Q: The target is an archaeal Ribonuclease P protein: MPRSRSKKNRRKQRAHAHSAHLSSLLLDSSMPMAVRHNAARHLRKVSMRHRISLISSINHAICRNCQSALIPGKSSRVRIRSGIRCTTCLNCGHVRRFGSQSKSGGGYDF

The starting minibinder is: SKKEEELEGFRLLYRFLKDISDEMGGPGAEEIRKVLRAIENRESVSTISKTINNAMDSLFDREDEYLLNQ

The predicted pose of the binder on its target:
């Protein structure tokens, strides 16, 4: 394998490992919310910077507007209507809708 | 106390930033040291959180410079 491609792969692998560590902090209910908010912001930046796809549970936990952690009952409010999960960020008021379809960037699948 | 739980959680984030910086050859070291000092000085949650954000942004700026030179 070319060595330049090997360096690119290691960088992306490190970004995946960092994303996994940030995800564990974001989902850790023993962490204070201030820490979880920081983890969410860092995780979104890492994901966008390195084009890492986050699994649905992590994507649903990060506000796209203010990058706060979206923890139901603490920092977000969740409603489910007609199979669509609507999550309201209690920090900024942004509402994000998640459909049952696997559509990137989304929420809506029409 | 809640303050001590918050400081301990922030120490985990500090360790994470430090580990990333070390893997990359040390970028953002000054900003990361500011995170540790803010924690040790028991500064407010707002100040520590902002300092962490600045340190992480400094790491990303170095990665951006590398990626943008392609």
């Amino acid at each position: 394998m070319p060595r330049s491609r090997s360096k690119k792969n290691r960088r992306k692998q490190r970004a995946h490992a960092h994303s996994a560590h940030l995800s564990s902090l974001l989902l850790d209910s023993s962490m204070p919310m201030a820490v979880r908010h920081n983890a969410a912001r860092h995780l979104r930046k890492v994901s966008m910077r390195h084009r890492i796809s986050l699994i649905s549970s992590i994507n649903h936990a990060i506000c796209r507007n203010c990058q706060s952690a979206l923890i139901p009952g603490k920092s977000s409010r969740v409603r489910i209507r007609s199979g669509i999960r609507c999550t309201t960020c209690l920090n900024c008021g942004h509402v994000r809708r998640f459909g049952s379809q696997s559509k990137s960037g989304g929420g809506y699948d029409f | 106390s809640k303050k001590e739980e918050e400081l301990e959680g922030f120490r985990l984030l500090y360790r994470f930033l430090k580990d990333i910086s070390d893997e990359m050859g040390g970028p953002g070291a000054e900003e990361i040291r500011k995170v540790l000092r803010a924690i040790e000085n028991r500064e407010s949650v707002s100040t520590i959180s902002k300092t962490i954000n600045n340190a992480m942004d400094s790491l990303f700026d170095r990665e951006d410079e590398y990626l943008l030179n392609q």

A: All structures and binding effects here are computed, not measured.

Q: Binder M56 rests against target H42. Does the M56K variant still hold onto the target as well?

A: No, it is predicted to hold on far less well, with no reliable pose. Lysine probably brings an unwelcome positive charge near target R41 and K45.

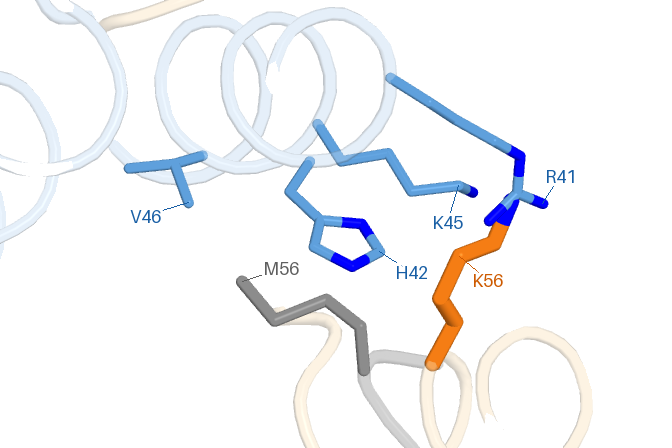
M56K overlaid on the baseline pose near target R41, H42, K45 and V46, with the old side chain gray, the new one orange and target residues blue. Each close-up shows one of several predicted models, with close polar atoms joined by dashes; the text follows the consensus of the predictions, so the two can differ.

Q: Binder E5 only grazes target P32. Is E5D worth synthesizing for tighter binding?

A: Probably not; predicted binding looks unchanged. Aspartate keeps the charge and the marginal contact.

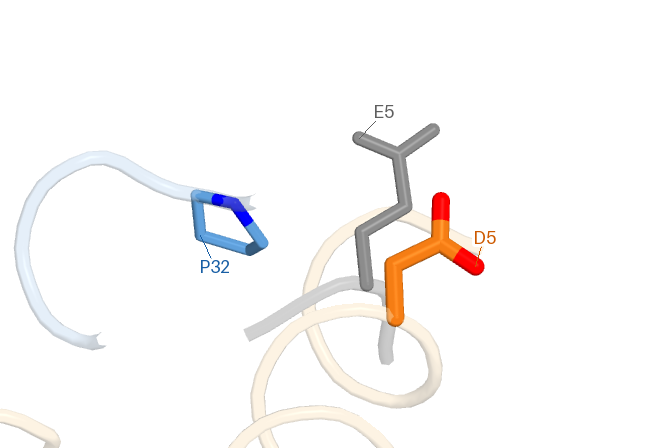
E5D beside target P32.

Q: Binder L12 brushes target L25 and M31, L13 meets L25, V35 and N38, and F60 lies along K45, V46 and R49. Does L12P+L13F+F60L compromise recognition?

A: Yes, predicted recognition suffers, and the pose is uncertain. Proline may disrupt the binder's first helix, though the mutations cannot be separated.

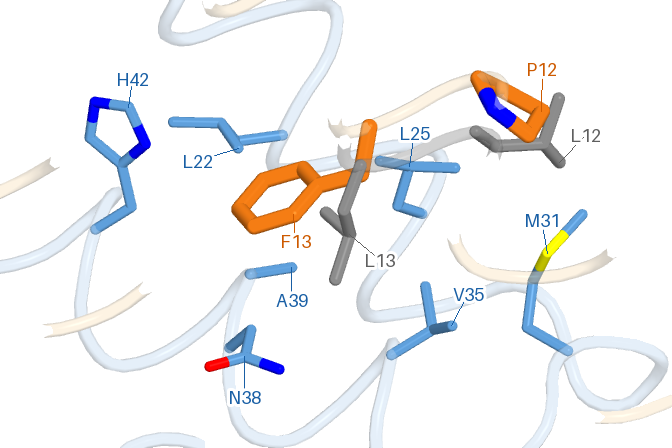
L12P and L13F near target L25, M31, V35 and N38.

Q: Binder F10 covers target A34 and V35. Does the F10M variant hold on as well?

A: Yes, about as well in the prediction. Methionine covers both residues, suggesting this nonpolar patch needs no aromatic ring.

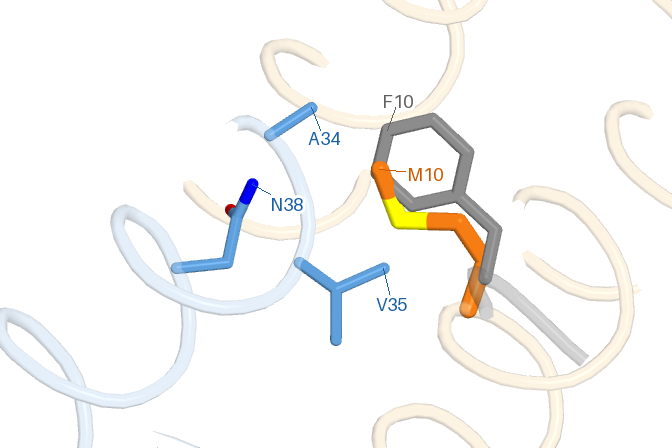
F10M with target A34, V35 and N38.

Q: Binder L67 lightly touches target R11 and R49. Is L67I worth making?

A: Probably not; computed binding is about the same. Isoleucine makes no lasting contact, so those touches seem to matter little.

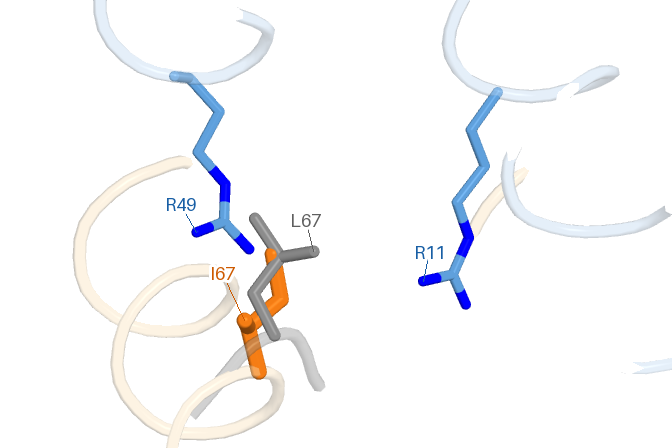
L67I near target R11 and R49.

Q: Binder L13 contacts target L25, V35 and N38, I52 grazes N38, and D57 forms salt bridges with R41 and K45. Does L13V+I52V+D57E impair recognition?

A: Yes, it is predicted to, and no dependable pose emerges. The smaller valines may leave gaps, or the longer glutamate may fit poorly.

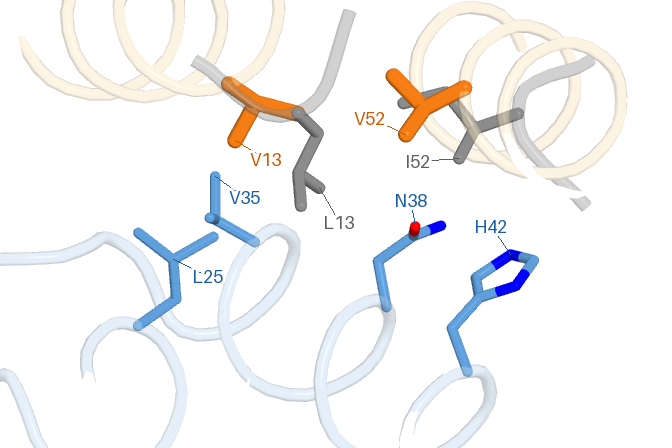
L13V and I52V near target L25, V35, N38 and H42.

Q: Binder F60 lies against target K45, V46 and R49, with a backbone-mediated hydrogen bond to R49. Does F60Q hold on as well?

A: No, the predicted hold is weaker and the placement uncertain. Glutamine probably cannot replace a broad ring against valine and the hydrocarbon stems of lysine and arginine.

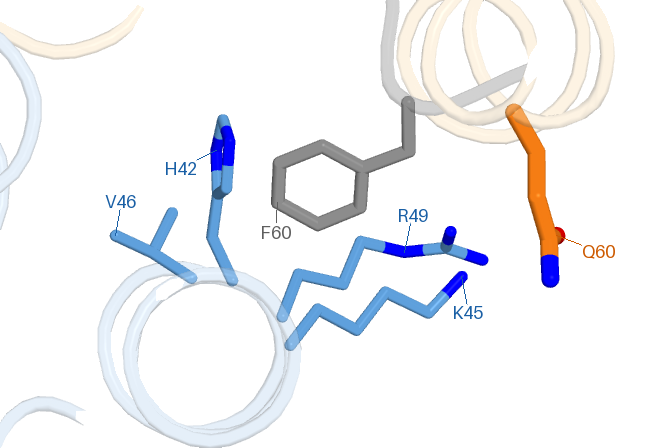
F60Q near target K45, V46 and R49.

Q: Binder E23 leans on target R14. Is E23Y worth synthesizing?

A: Probably not; predicted binding hardly moves. Tyrosine also leans on R14, so a negative charge appears dispensable here.

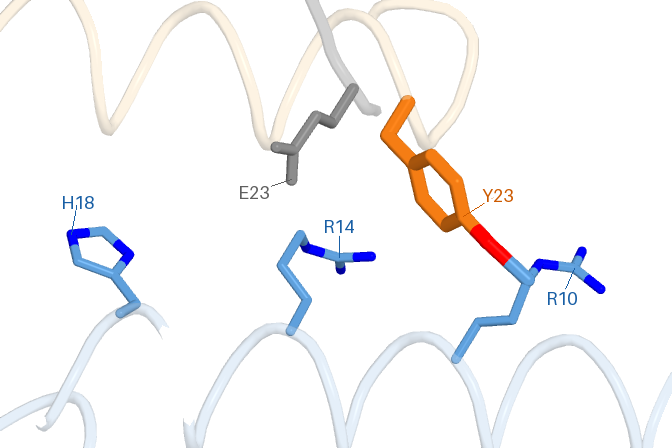
E23Y with target R10, R14 and H18.

Q: Binder F10 covers target A34 and V35, D57 pairs with R41 and K45, and F60 meets K45, V46 and R49. Does F10R+D57E+F60A compromise recognition?

A: Yes, severely in the prediction, leaving no trustworthy pose. Placing charge on a nonpolar patch and removing the ring at 60 could both contribute.

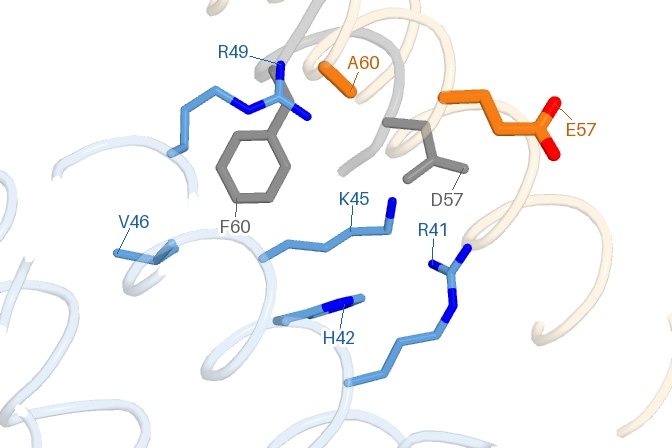
F60A and D57E overlaid on the baseline pose near target R41, K45, V46 and R49.

Q: Binder E5 skims target P32, L12 skims L25 and M31, and I52 skims N38. Does E5P+L12M+I52N keep its hold?

A: No, its predicted hold is far weaker, without a settled pose. Such faint contacts hardly explain that; proline or the polar asparagine may destabilize the binder itself.

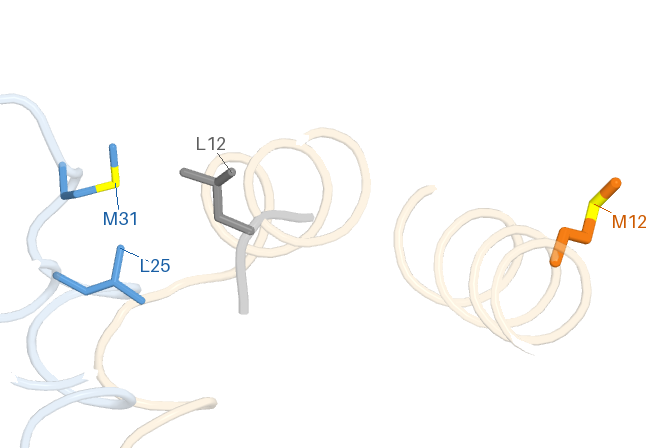
L12M overlaid on the baseline pose near target L25 and M31.

Q: Binder E6 sits against target P32. Is E6H worth making for tighter binding?

A: Yes, predicted binding is far better, and this becomes the baseline. Histidine still meets P32, while binder F10 loses target A34. A ring may suit proline better than a carboxylate does, but the contacts do not explain so large a gain.

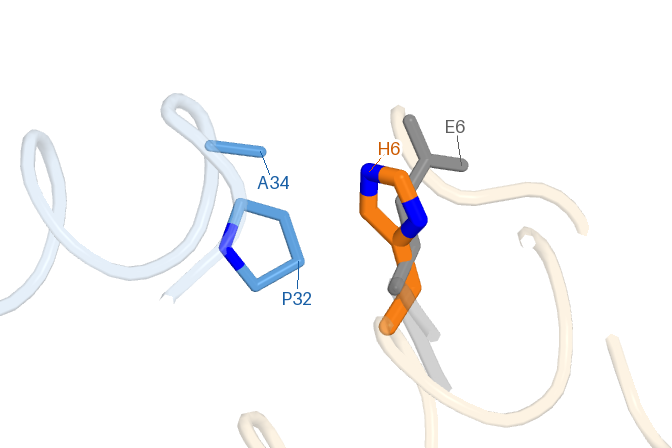
E6H with target P32 and A34.

Q: In this baseline, binder F16 contacts target H18, H21, L22 and H42, E23 forms a salt bridge with R14, and F60 touches K45. Does F16I+E23F+F60Y compromise recognition?

A: No, predicted recognition improves, and all three mutations join E6H in the baseline. I16 keeps its predecessor's contacts except H42. F23 spreads across target R10, R11 and R14, while Y60 hydrogen-bonds to H42 and lies against H42, K45 and R49. Aromatic rings often pair well with positive side chains, a plausible reason, though no single mutation can be credited.

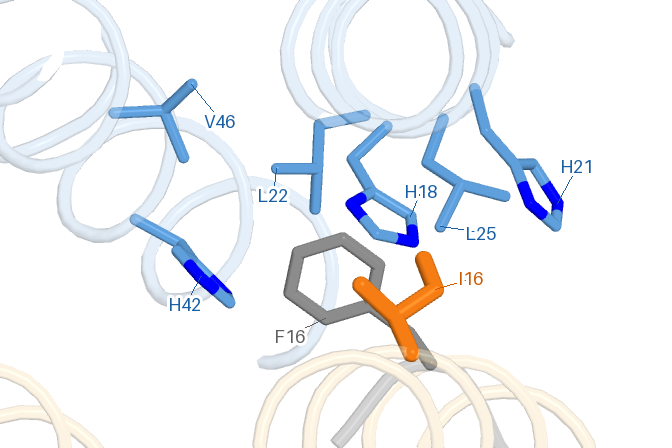
F16I near target H18, H21, L22 and H42.

Q: Binder E5 grazes target P32, L13 fits against V35, N38 and A39, and E63 pairs with R49. Does E5D+L13V+E63K hold on as well?

A: No, it is expected to hold less well. V13 barely reaches the target, K63 makes no stable contact, and binder D64 also loses its salt bridge to R49. Since E5D alone was neutral earlier, the shortened leucine and reversed charge are likelier causes.

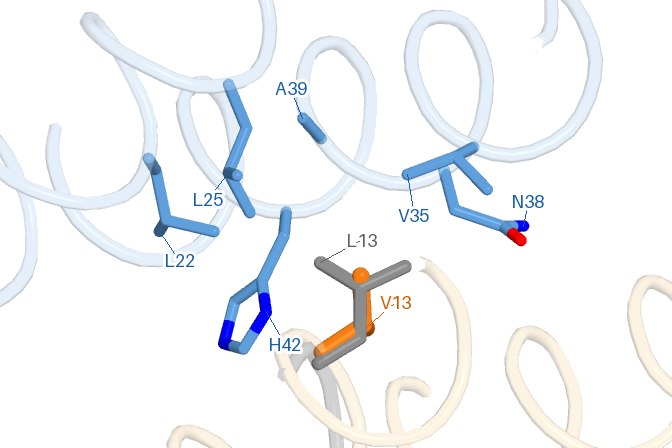
L13V near target L25, V35, N38 and A39.

Q: Binder L17 touches target H42, Y60 engages H42, K45 and R49, and E63 pairs with R49. Is L17E+Y60E+E63I worth synthesizing?

A: No, predicted binding is far worse, with no credible pose. Even on this positive target, added acids apparently cannot offset losing a leucine, a ring and a salt bridge.

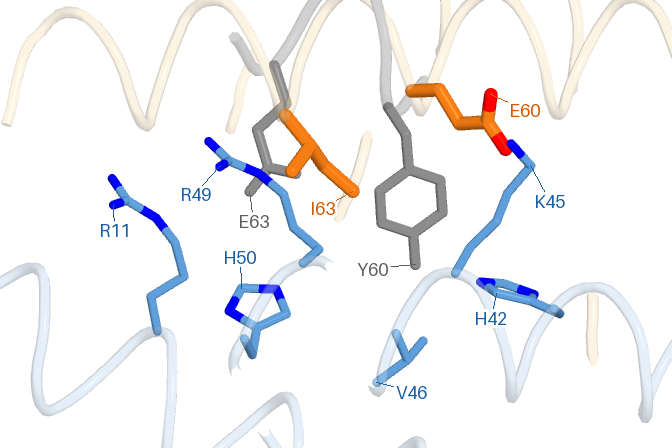
Y60E and E63I overlaid on the baseline pose near target H42, K45, R49 and H50.

Q: Binder F10 covers target A34 and V35, L13 meets V35, N38 and A39, and E63 pairs with R49. Does F10Y+L13Q+E63N harm recognition?

A: Yes, predicted recognition falls sharply. Y10 keeps only V35, and N63 loses the salt bridge. Q13 reaches target L22 and L25 and hydrogen-bonds to the V35 backbone, but burying its amide among nonpolar residues may cost more than it returns.

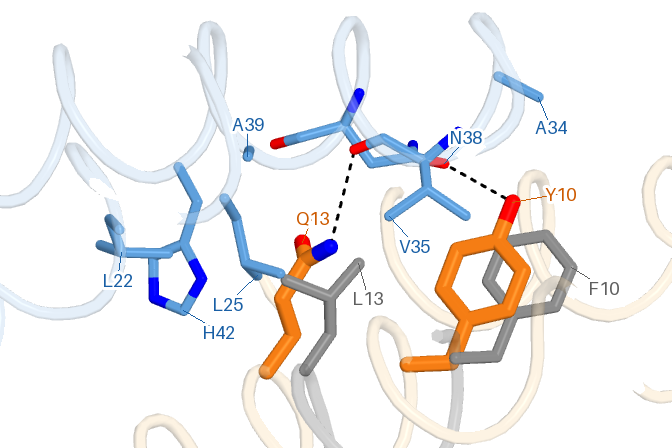
L13Q and F10Y near target L22, L25, A34 and V35.

Q: Binder G9 just brushes target M31 and V35. Does G9A hold on as well?

A: No, the modelled hold weakens. Alanine presses against target P32 and V35, while binder L12 loses L25 and L13 trades A39 for L25. The added methyl probably nudges the helix out of its close fit.

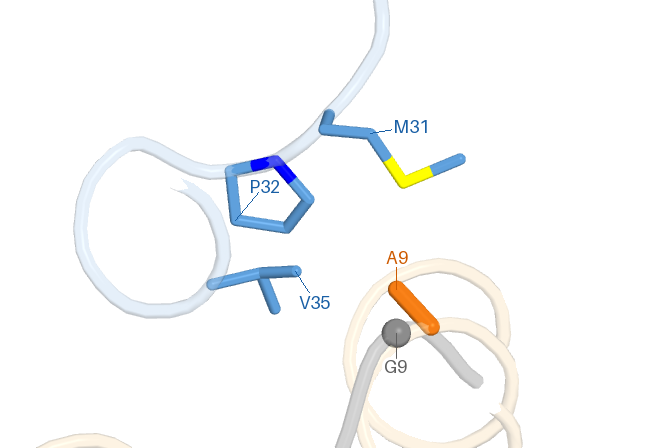
G9A with target M31, P32 and V35.

Q: Binder E5 skims target P32, L12 touches L25, and L17 touches H42. Is E5Q+L12F+L17I worth making?

A: No, it is predicted to bind worse. Q5 settles against P32 and F12 adds target H21, but I17 loses H42, binder I16 loses H21 and L13 loses V35. The new shapes may disturb their neighbors' fit.

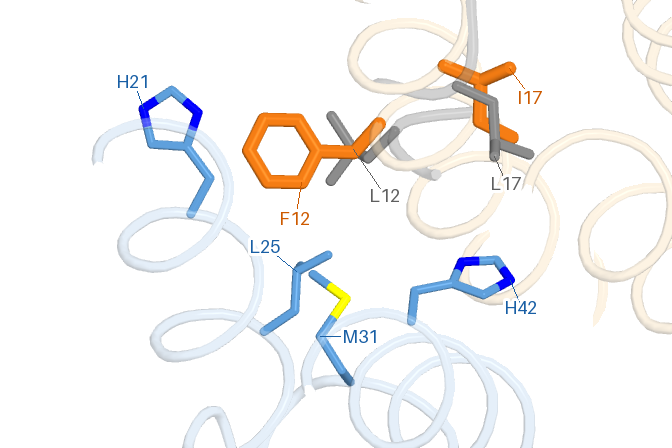
L12F and L17I near target H21, L25 and H42.

Q: Binder F23 spans target R10, R11 and R14, Y60 engages H42, K45 and R49, and E63 pairs with R49. Does F23E+Y60F+E63Y compromise recognition?

A: Yes, predicted recognition is far worse. E23 bridges to R14 but loses R10 and R11, F60 cannot hydrogen-bond to H42, and Y63 swaps R49 for target H50. Binder D19 also loses its bonds to R14 and H18. These losses probably add up.

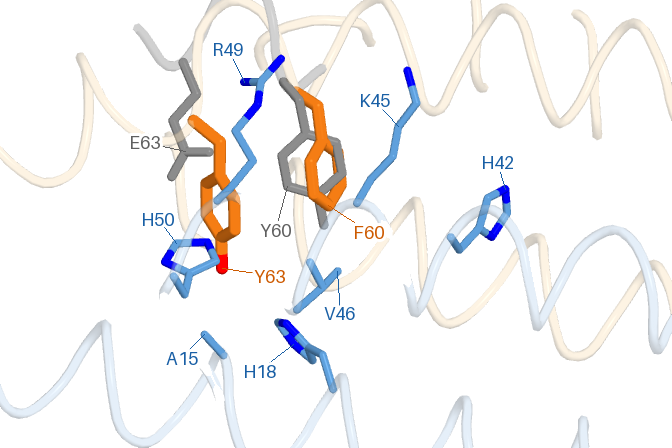
Y60F and E63Y near target H42, K45, R49 and H50.

Q: Binder L12 touches target L25, F23 spans R10, R11 and R14, and D57 pairs with R41 and K45. Does L12V+F23L+D57W hold on as well?

A: No, the predicted hold is weaker. V12 keeps L25 and adds target H21, but L23 loses R10, and W57 finds no steady partner. The lost salt bridges and reduced arginine coverage are plausible causes.

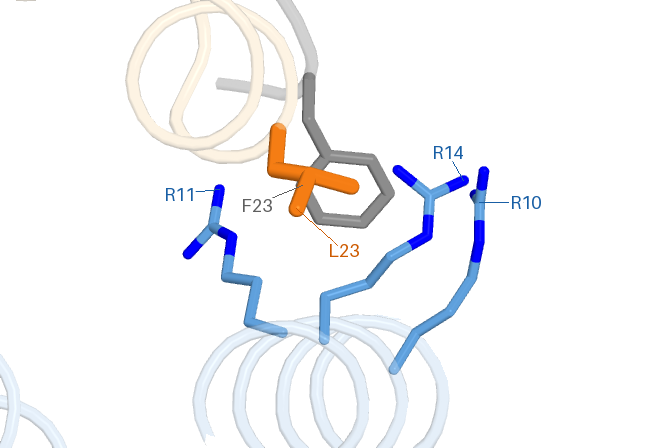
F23L with target R10, R11 and R14.

Q: Which design is best overall?

A: E6H+F16I+E23F+F60Y, predicted to bind far better than the start, with a confidently modelled interface.

Its sequence is: SKKEEHLEGFRLLYRILKDISDFMGGPGAEEIRKVLRAIENRESVSTISKTINNAMDSLYDREDEYLLNQ

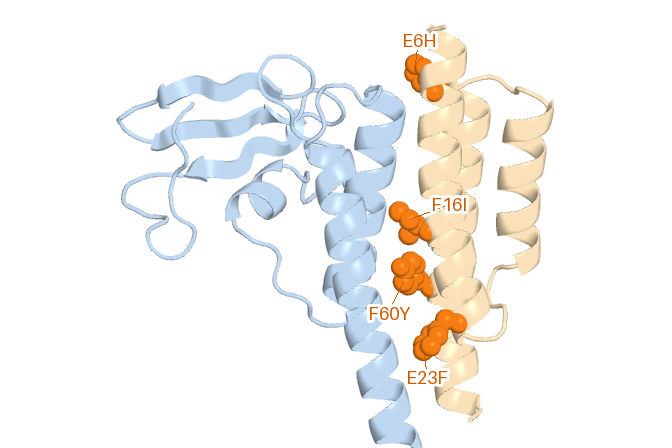
The final complex, with the target pale blue, the binder pale orange and side chains differing from the start as orange spheres.

Q: What does this target want from a binder?

A: On the binder's first helix, the predictions favor histidine at 6 against target P32, the clearest single gain, and glycine at 9. They favor nonpolar side chains at 10, 13, 16 and 17, facing target A34, V35, L22 and H42. Phenylalanine at 23 covers the target's arginines, though it was never tested alone.

On the third helix, they favor methionine at 56 and an aromatic at 60, with tyrosine adding a hydrogen bond to target H42. Binder S49 and N53 hydrogen-bond to target N38, while acids at 57, 63 and 64 pair with target R41, K45 and R49.

The predictions argue against lysine at 56, glutamine at 60 and alanine at 9. Less certainly, because these came in combinations, they discourage helical prolines, replacing L13 and removing the acids at 57 or 63.